The target is the phage tail assembly chaperone protein (E, or 41 or 14) from Bacillota.

Target sequence: MFDISLVSKRYFEVKFENGLSLKVEPPKLGVIKKITALSKTRNEDAMDDLAEAVKMILSKNKNGYKVTDEIIDEIDFDQLNEILTAYFEWLAKTKNTPN

Starting minibinder sequence: SPSGNETPEERAERMNRIALLFLQMLELASKNLGIELHMDAARERAAEAAANGEELDPEEVLTDEQYARLEAIVDANEARADRLFRQVQALQAQ

Folding the sequences together gives this model.
């Protein structure tokens, strides 16, 4: 019998150019509530809303690192795309992990 | 291959369209996480009650039919998110 539980808890890993590496936890109820509030936004500020969503996602990390607006403001759009693309791919894989 | 000669206005519109799609995907993921946490809490309470010899509160019981309905909603939201993600990928490739 294959038992995936023998593998270390899986995190979404993000590595920034400055050497910072974050192990992001799966989203929890508190994060869900905040993301749901953002998802009600349908205006011209979509990029700002997305940046705030990414900040909330990355802020729940195992490292205890405080993700600040200064860190988020340093991310360009291509990097934001890469983070979110990888995040959604990771979410899909983690959900399908057998047990 | 990436697009080479997009105007600034075209780039801003593409960036905005991608951002809106990601926000919709986050909304769907958030809805599904809420549903899955609800189902997990019901399973966890049932396991604790059984281990402690306690009866479940009827208000906390999910029937097999209710689980099936919730799983179908999750699957539908995942399928919708997958379609949105393909649109993101198409816009990223321009």
């Amino acid at each position: 019998m294959f038992d995936i539980s023998l593998v270390s808890k899986r995190y979404f890993e993000v590595k920034f150019e400055n050497g910072l590496s974050l192990k992001v936890e799966p989203p929890k109820l508190g994060v869900i509530k905040k993301i749901t509030a953002l998802s009600k936004t349908r205006n011209e500020d979509a990029m700002d809303d997305l940046a705030e969503a990414v900040k909330m996602i990355l802020s729940k990390n195992k490292n205890g690192y405080k993700v600040t607006d200064e860190i988020i403001d340093e991310i360009d759009f291509d990097q934001l795309n890469e983070i979110l693309t990888a995040y959604f791919e990771w979410l899909a894989k983690t959900k399908n992990t057998p047990n | 291959s990436p697009s080479g000669n997009e105007t600034p206005e075209e780039r801003a519109e593409r960036m905005n369209r991608i951002a809106l799609l990601f926000l919709q995907m986050l909304e769907l993921a958030s809805k599904n996480l809420g549903i899955e946490l609800h189902m997990d809490a019901a399973r966890e309470r049932a396991a604790e009650a059984a281990a402690n010899g306690e009866e479940l509160d009827p208000e906390e019981v999910l029937t097999d039919e209710q689980y099936a309905r919730l799983e179908a909603i999750v699957d539908a939201n995942e399928a919708r998110a997958d379609r949105l993600f393909r649109q993101v990928q198409a816009l990223q490739a321009q």

All structures and binding changes described here are computational predictions, not experimental observations.

## Variant 1: L37S and Q89S

What happens when the binder takes L37S in helix 1 and Q89S in helix 2? Predicted affinity rises over the starting design. L37 rests against target L29, a contact that serine gives up, while position 89 has no lasting partner before or after. The contacts do not explain the gain, and neither swap can be credited alone. This variant becomes the parent, the design on which further swaps are made.

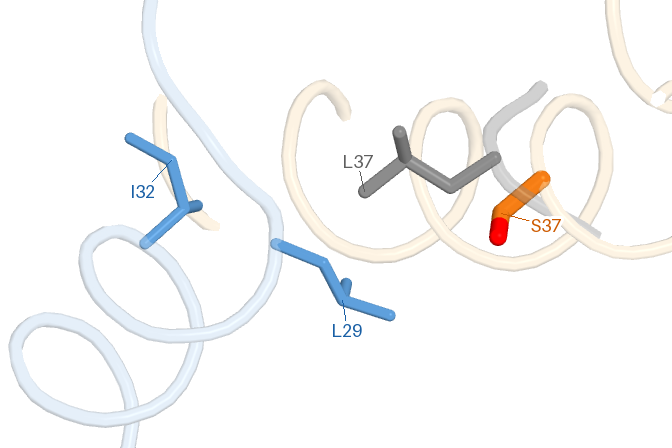
L37S near target L29 and I32, with the old side chain in gray, the new one in orange and target residues in blue. Dashes in these pictures mark polar contacts in a single prediction; a bond that most other predictions lack is treated as absent in the text.

## Variant 2: L26F

How does L26F, in helix 1, compare with the parent? It is a better predicted binder. Leucine meets target I35 and F88; phenylalanine keeps both and also reaches I32, I57, L84 and Y87. The larger ring probably fills a hydrophobic hollow that leucine leaves partly empty. F26 is carried forward.

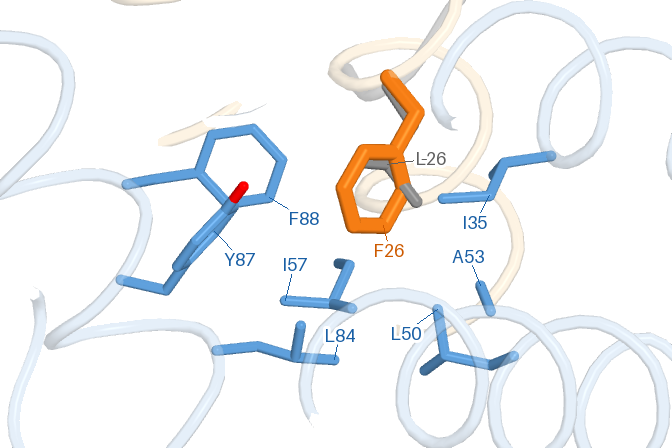
L26F among target I35, L50, A53, I57, L84, Y87 and F88.

## Variant 3: F22S

What does F22S do, one turn earlier on the same helix? Predicted affinity falls sharply. F22 lies against target L50, L84 and F88, whereas the serine variant cannot be placed reliably on the target. A small polar side chain presumably cannot cover this nonpolar patch. The parent keeps F22.

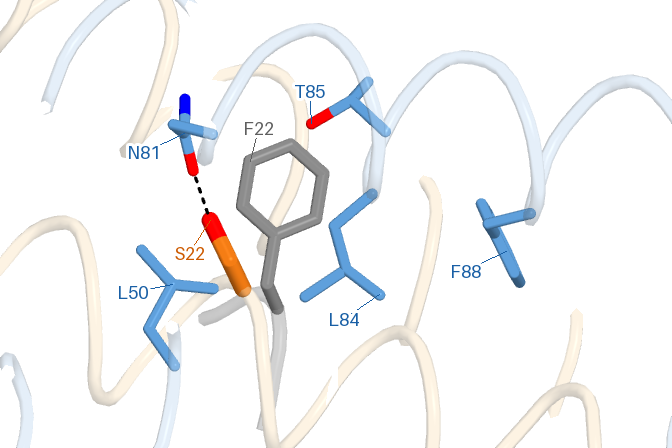
F22S with target L50, N81, L84, T85 and F88.

## Variant 4: F22V and L23T

How do the adjacent helix 1 swaps F22V and L23T fare? The variant ranks far worse than the parent. Next to the patch covered by F22, binder L23 contacts target A46, D49 and L50; with both replaced, no dependable binding arrangement emerges. Valine and threonine are shorter and branch close to the backbone, so they may cost both reach and helix stability. Their effects cannot be separated, and neither is kept.

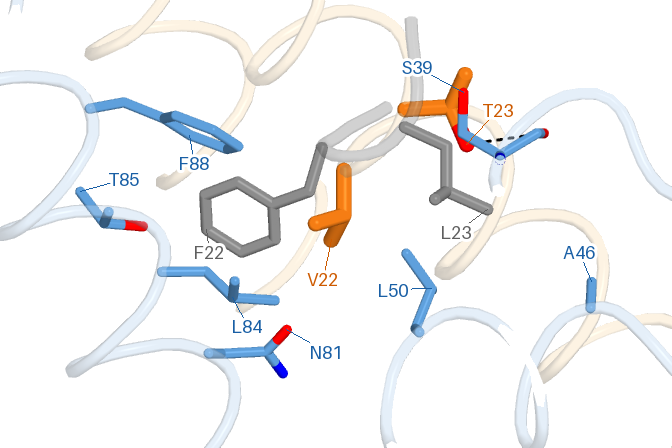
F22V and L23T with target S39, A46, L50, N81, L84, T85 and F88.

## Variant 5: M15E and S30D

What comes of adding acidic side chains to helix 1 through M15E and S30D? Predicted affinity is about unchanged. M15 touches target M47 and F77, and glutamate retains only F77. At binder position 30, aspartate keeps serine's contact with target I32 and adds K33 and T36. A loss at one site may offset a gain at the other, though both swaps could also be neutral. The parent stays.

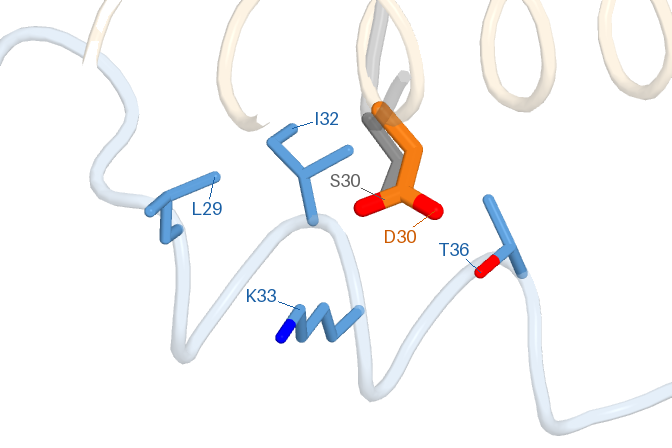
S30D beside target L29, I32, K33 and T36.

## Variant 6: M15L

What is the effect of M15L on its own? It underperforms the parent in silico. Leucine holds on to target F77 but loses M47, and a new contact between binder F85 and target F88 does not make up the difference. Methionine's longer, flexible chain seems better able to span M47 and F77, and it remains in place.

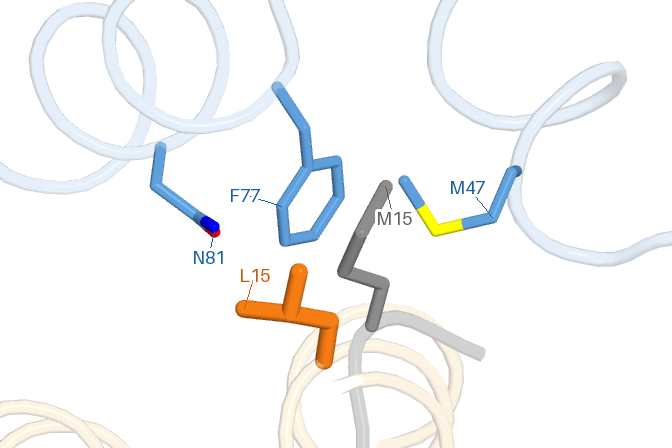
M15L near target M47, F77 and N81.

## Variant 7: I18L, E27H and S30K

How does helix 1 respond to I18L, E27H and S30K together? Predicted affinity is lower. Binder position 18 still meets target F77, but H27 only grazes target T36, where E27 sits closely. K30 extends beyond target I32 to K33 and T36. Elsewhere, binder F22 gains target T85 and binder F85 gains target F88, while binder E36 loses a salt bridge to target K95.

That loss, or a positive charge placed beside target K33, could be responsible, but no single swap is isolated. All are dropped.

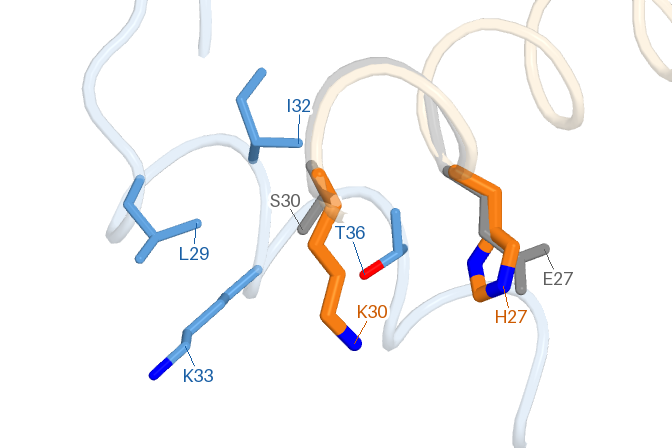
S30K and E27H with target L29, I32, K33 and T36.

## Variant 8: R11Q, L23F and E78M

What follows from R11Q and L23F in helix 1, combined with E78M in helix 2? The variant ranks about level with the parent. F23 keeps target D49 and L50 and trades A46 for I35, L38, S39 and A53. M78 settles against target K95, which E78 only brushes, while Q11 gives up arginine's faint contact with target F77 and D78.

Binder A19 also parts from target M47, and binder S30 from target I32, so gains and losses may cancel. The parent is unchanged.

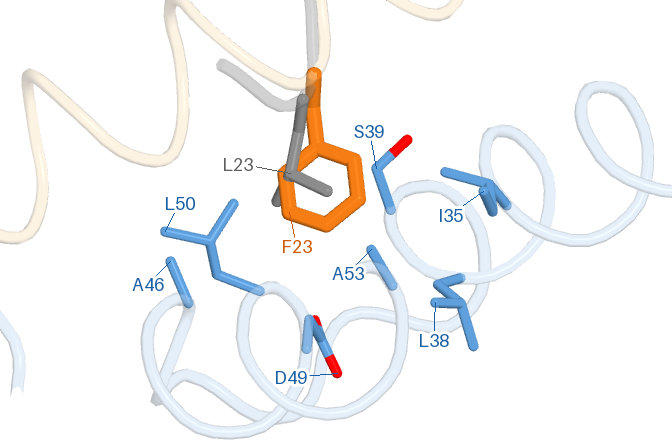
L23F among target I35, L38, S39, A46, D49, L50 and A53.

## Variant 9: F22D, E27I and F85M

Where do F22D and E27I in helix 1, plus F85M in helix 2, leave the design? It becomes a far poorer predicted binder. In the parent, F22 covers its nonpolar patch, E27 meets target T36, and F85 lies on target T85 and E89. The variant's placement is too uncertain to assign contacts. A charge facing target L50, L84 and F88 is a likely cause, given the result for F22S, although the other swaps may contribute. None is retained.

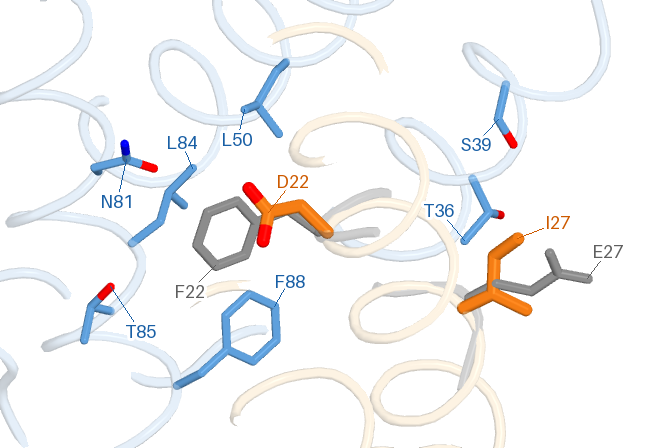
F22D and E27I, with the variant overlaid on the parent's pose, near target T36, S39, L50, N81, L84, T85 and F88.

## Variant 10: S30E

What does S30E alone do in helix 1? It outperforms the parent in silico. Serine contacts only target I32, whereas glutamate also lies along K33 and T36 and forms a hydrogen bond to T36. Its negative charge may suit the nearby lysine as well. Aspartate and lysine at this position reach the same residues without that bond, which suggests that length and chemistry both matter. E30 joins the parent.

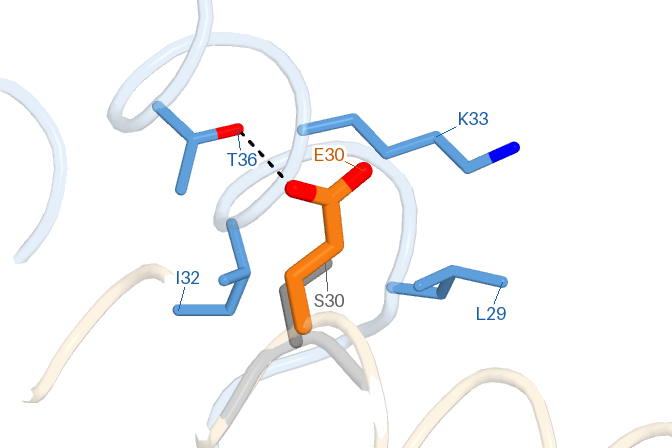
S30E beside target L29, I32, K33 and T36.

## Variant 11: L20I, A29V and Q92Y

How do L20I and A29V in helix 1 fare alongside Q92Y in helix 2? Predicted affinity is higher. I20 has a lighter touch on target A46 than leucine does, while V29 firms up alanine's marginal contact with target I32. Y92 exchanges glutamine's hydrogen bond to target T85 for one to D78, and rests against target F77, D78 and N81.

Tyrosine's ring and hydroxyl plausibly suit this mixed nonpolar and polar surface, but the gain belongs to the swaps as a group. All three are carried forward.

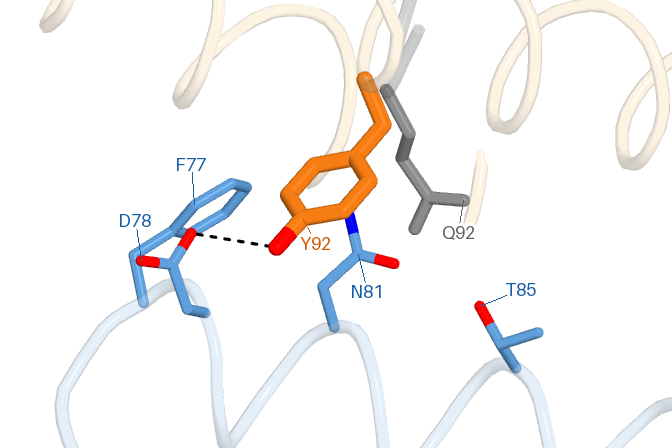
Q92Y with target F77, D78, N81 and T85.

## Variant 12: F22G

What happens when this parent takes F22G? It underperforms by a wide margin in silico. F22 contacts target L50, N81, L84 and F88, while glycine only skims L84 and F88. Binder F26 picks up target A53, but binder Y92 loses target F77 and its hydrogen bond to D78. Removing the ring appears to leave a cavity and unsettle the contacts of helix 2 too. F22 stays.

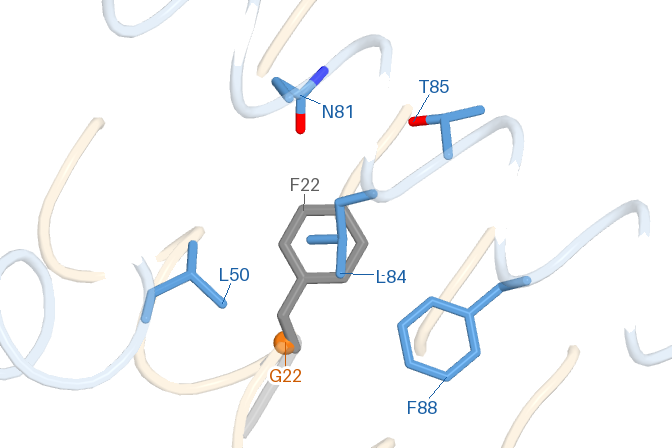
F22G with target L50, N81, L84, T85 and F88.

## Variant 13: A19F

How does A19F in helix 1 affect the design? Predicted affinity falls. Phenylalanine keeps alanine's contacts with target A46, M47 and L50 and adds F77 and L80. Binder R11 and F26 also gain target F77 and L50, respectively. However, binder M15, L23 and Y92 lose their respective contacts with target M47, D49 and D78. The ring may act as a wedge where the surfaces already fit closely. The parent retains A19.

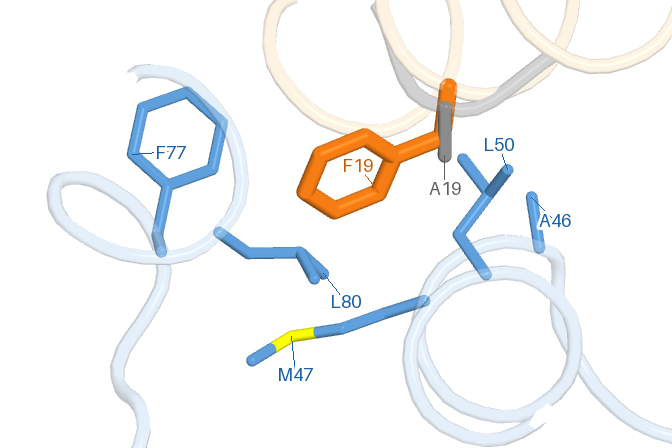
A19F among target A46, M47, L50, F77 and L80.

## Variant 14: E78D

What does shortening an acidic side chain in helix 2 with E78D do? Predicted affinity holds roughly steady. E78 hardly reaches target K95, whereas aspartate sits against it and forms a salt bridge. Such a pair may bring little net benefit because water already solvates both charges well. The swap is not adopted.

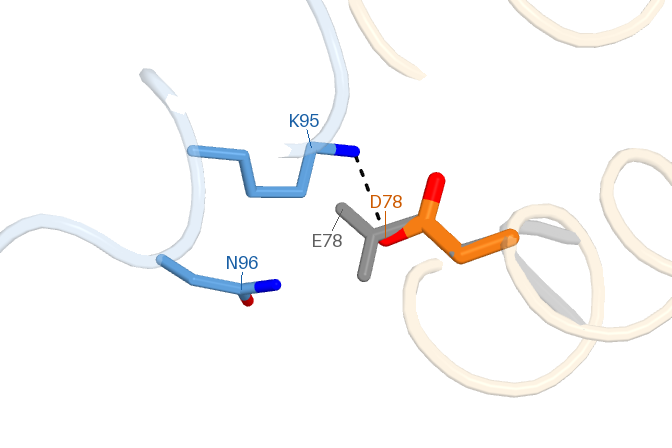
E78D near target K95 and N96.

## Variant 15: A19V, I20R and E30N

What is the result of A19V, I20R and E30N, all in helix 1? The variant ranks far worse than the parent. V19 keeps alanine's partners, R20 lies more firmly on target A46, and binder F26 gains target L50. N30 still meets target I32, K33 and T36, but lacks glutamate's charge and its hydrogen bond to T36.

That loss and crowding at position 19 are plausible causes, though the contacts hardly account for so large a drop. The parent stands.

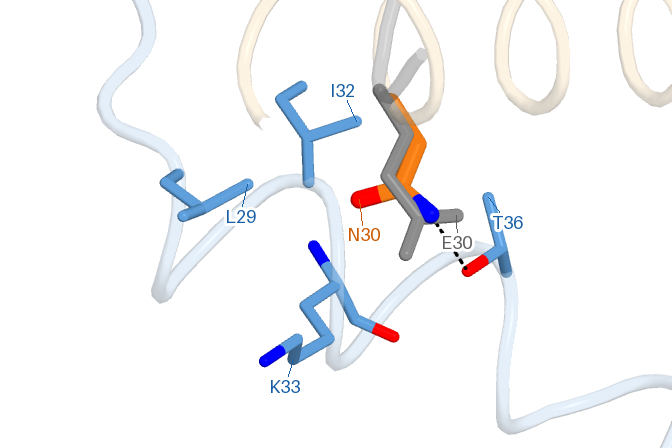
E30N beside target L29, I32, K33 and T36.

## Variant 16: F22W

How does F22W compare with the parent? The two perform about equally in silico. Tryptophan preserves the contacts with target L50, L84 and F88, adds T85, and forms a hydrogen bond to N81, which phenylalanine simply touches. A large aromatic ring seems to be what this site needs, and the extra interactions bring no clear advantage. F22 is kept.

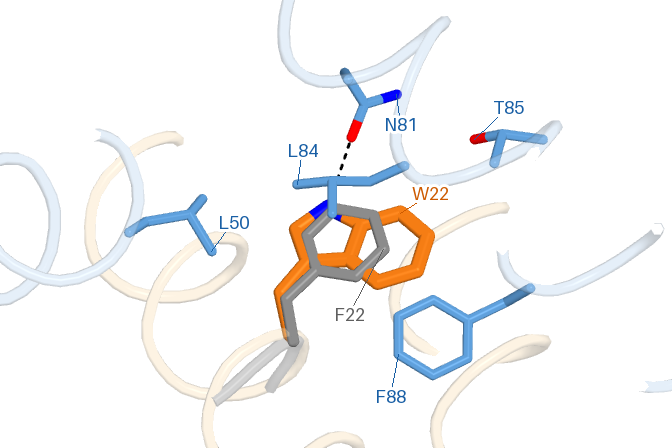
F22W with target L50, N81, L84, T85 and F88.

## What the predictions favor

The best design overall is variant 11, which carries L20I, L26F, A29V, S30E, L37S, Q89S and Q92Y. It is a far better predicted binder than the starting design, and its interface is modelled with confidence.

Final sequence: SPSGNETPEERAERMNRIAILFLQMFELVEKNLGIESHMDAARERAAEAAANGEELDPEEVLTDEQYARLEAIVDANEARADRLFRQVSALYAQ

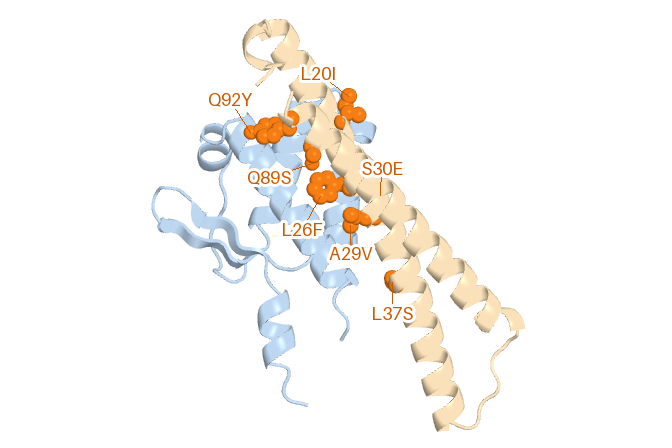
The final complex, with the target in pale blue, the binder in pale orange and side chains that differ from the start as orange spheres.

The predictions favor an aromatic core on binder helix 1. Position 22 suits phenylalanine or tryptophan against target L50, L84 and F88, and position 26 prefers phenylalanine to leucine among target I32, I35, I57, L84 and F88. Around this core, they favor flexible methionine at 15, small alanine at 19, and glutamate at 30, within reach of target K33 and T36.

Binder I18, L23, M25, V29 and L33 extend the nonpolar face, R11 pairs with target D78, and helix 2 contributes F85 and Y92, although their individual effects are not isolated.

The swaps to avoid, by these predictions, are small or charged residues at 22, a bulky ring at 19 and leucine at 15. Lysine and asparagine at 30 are also suspect, though they appear only alongside other swaps. An added contact or salt bridge does not ensure higher predicted affinity, especially when neighboring contacts are lost in exchange.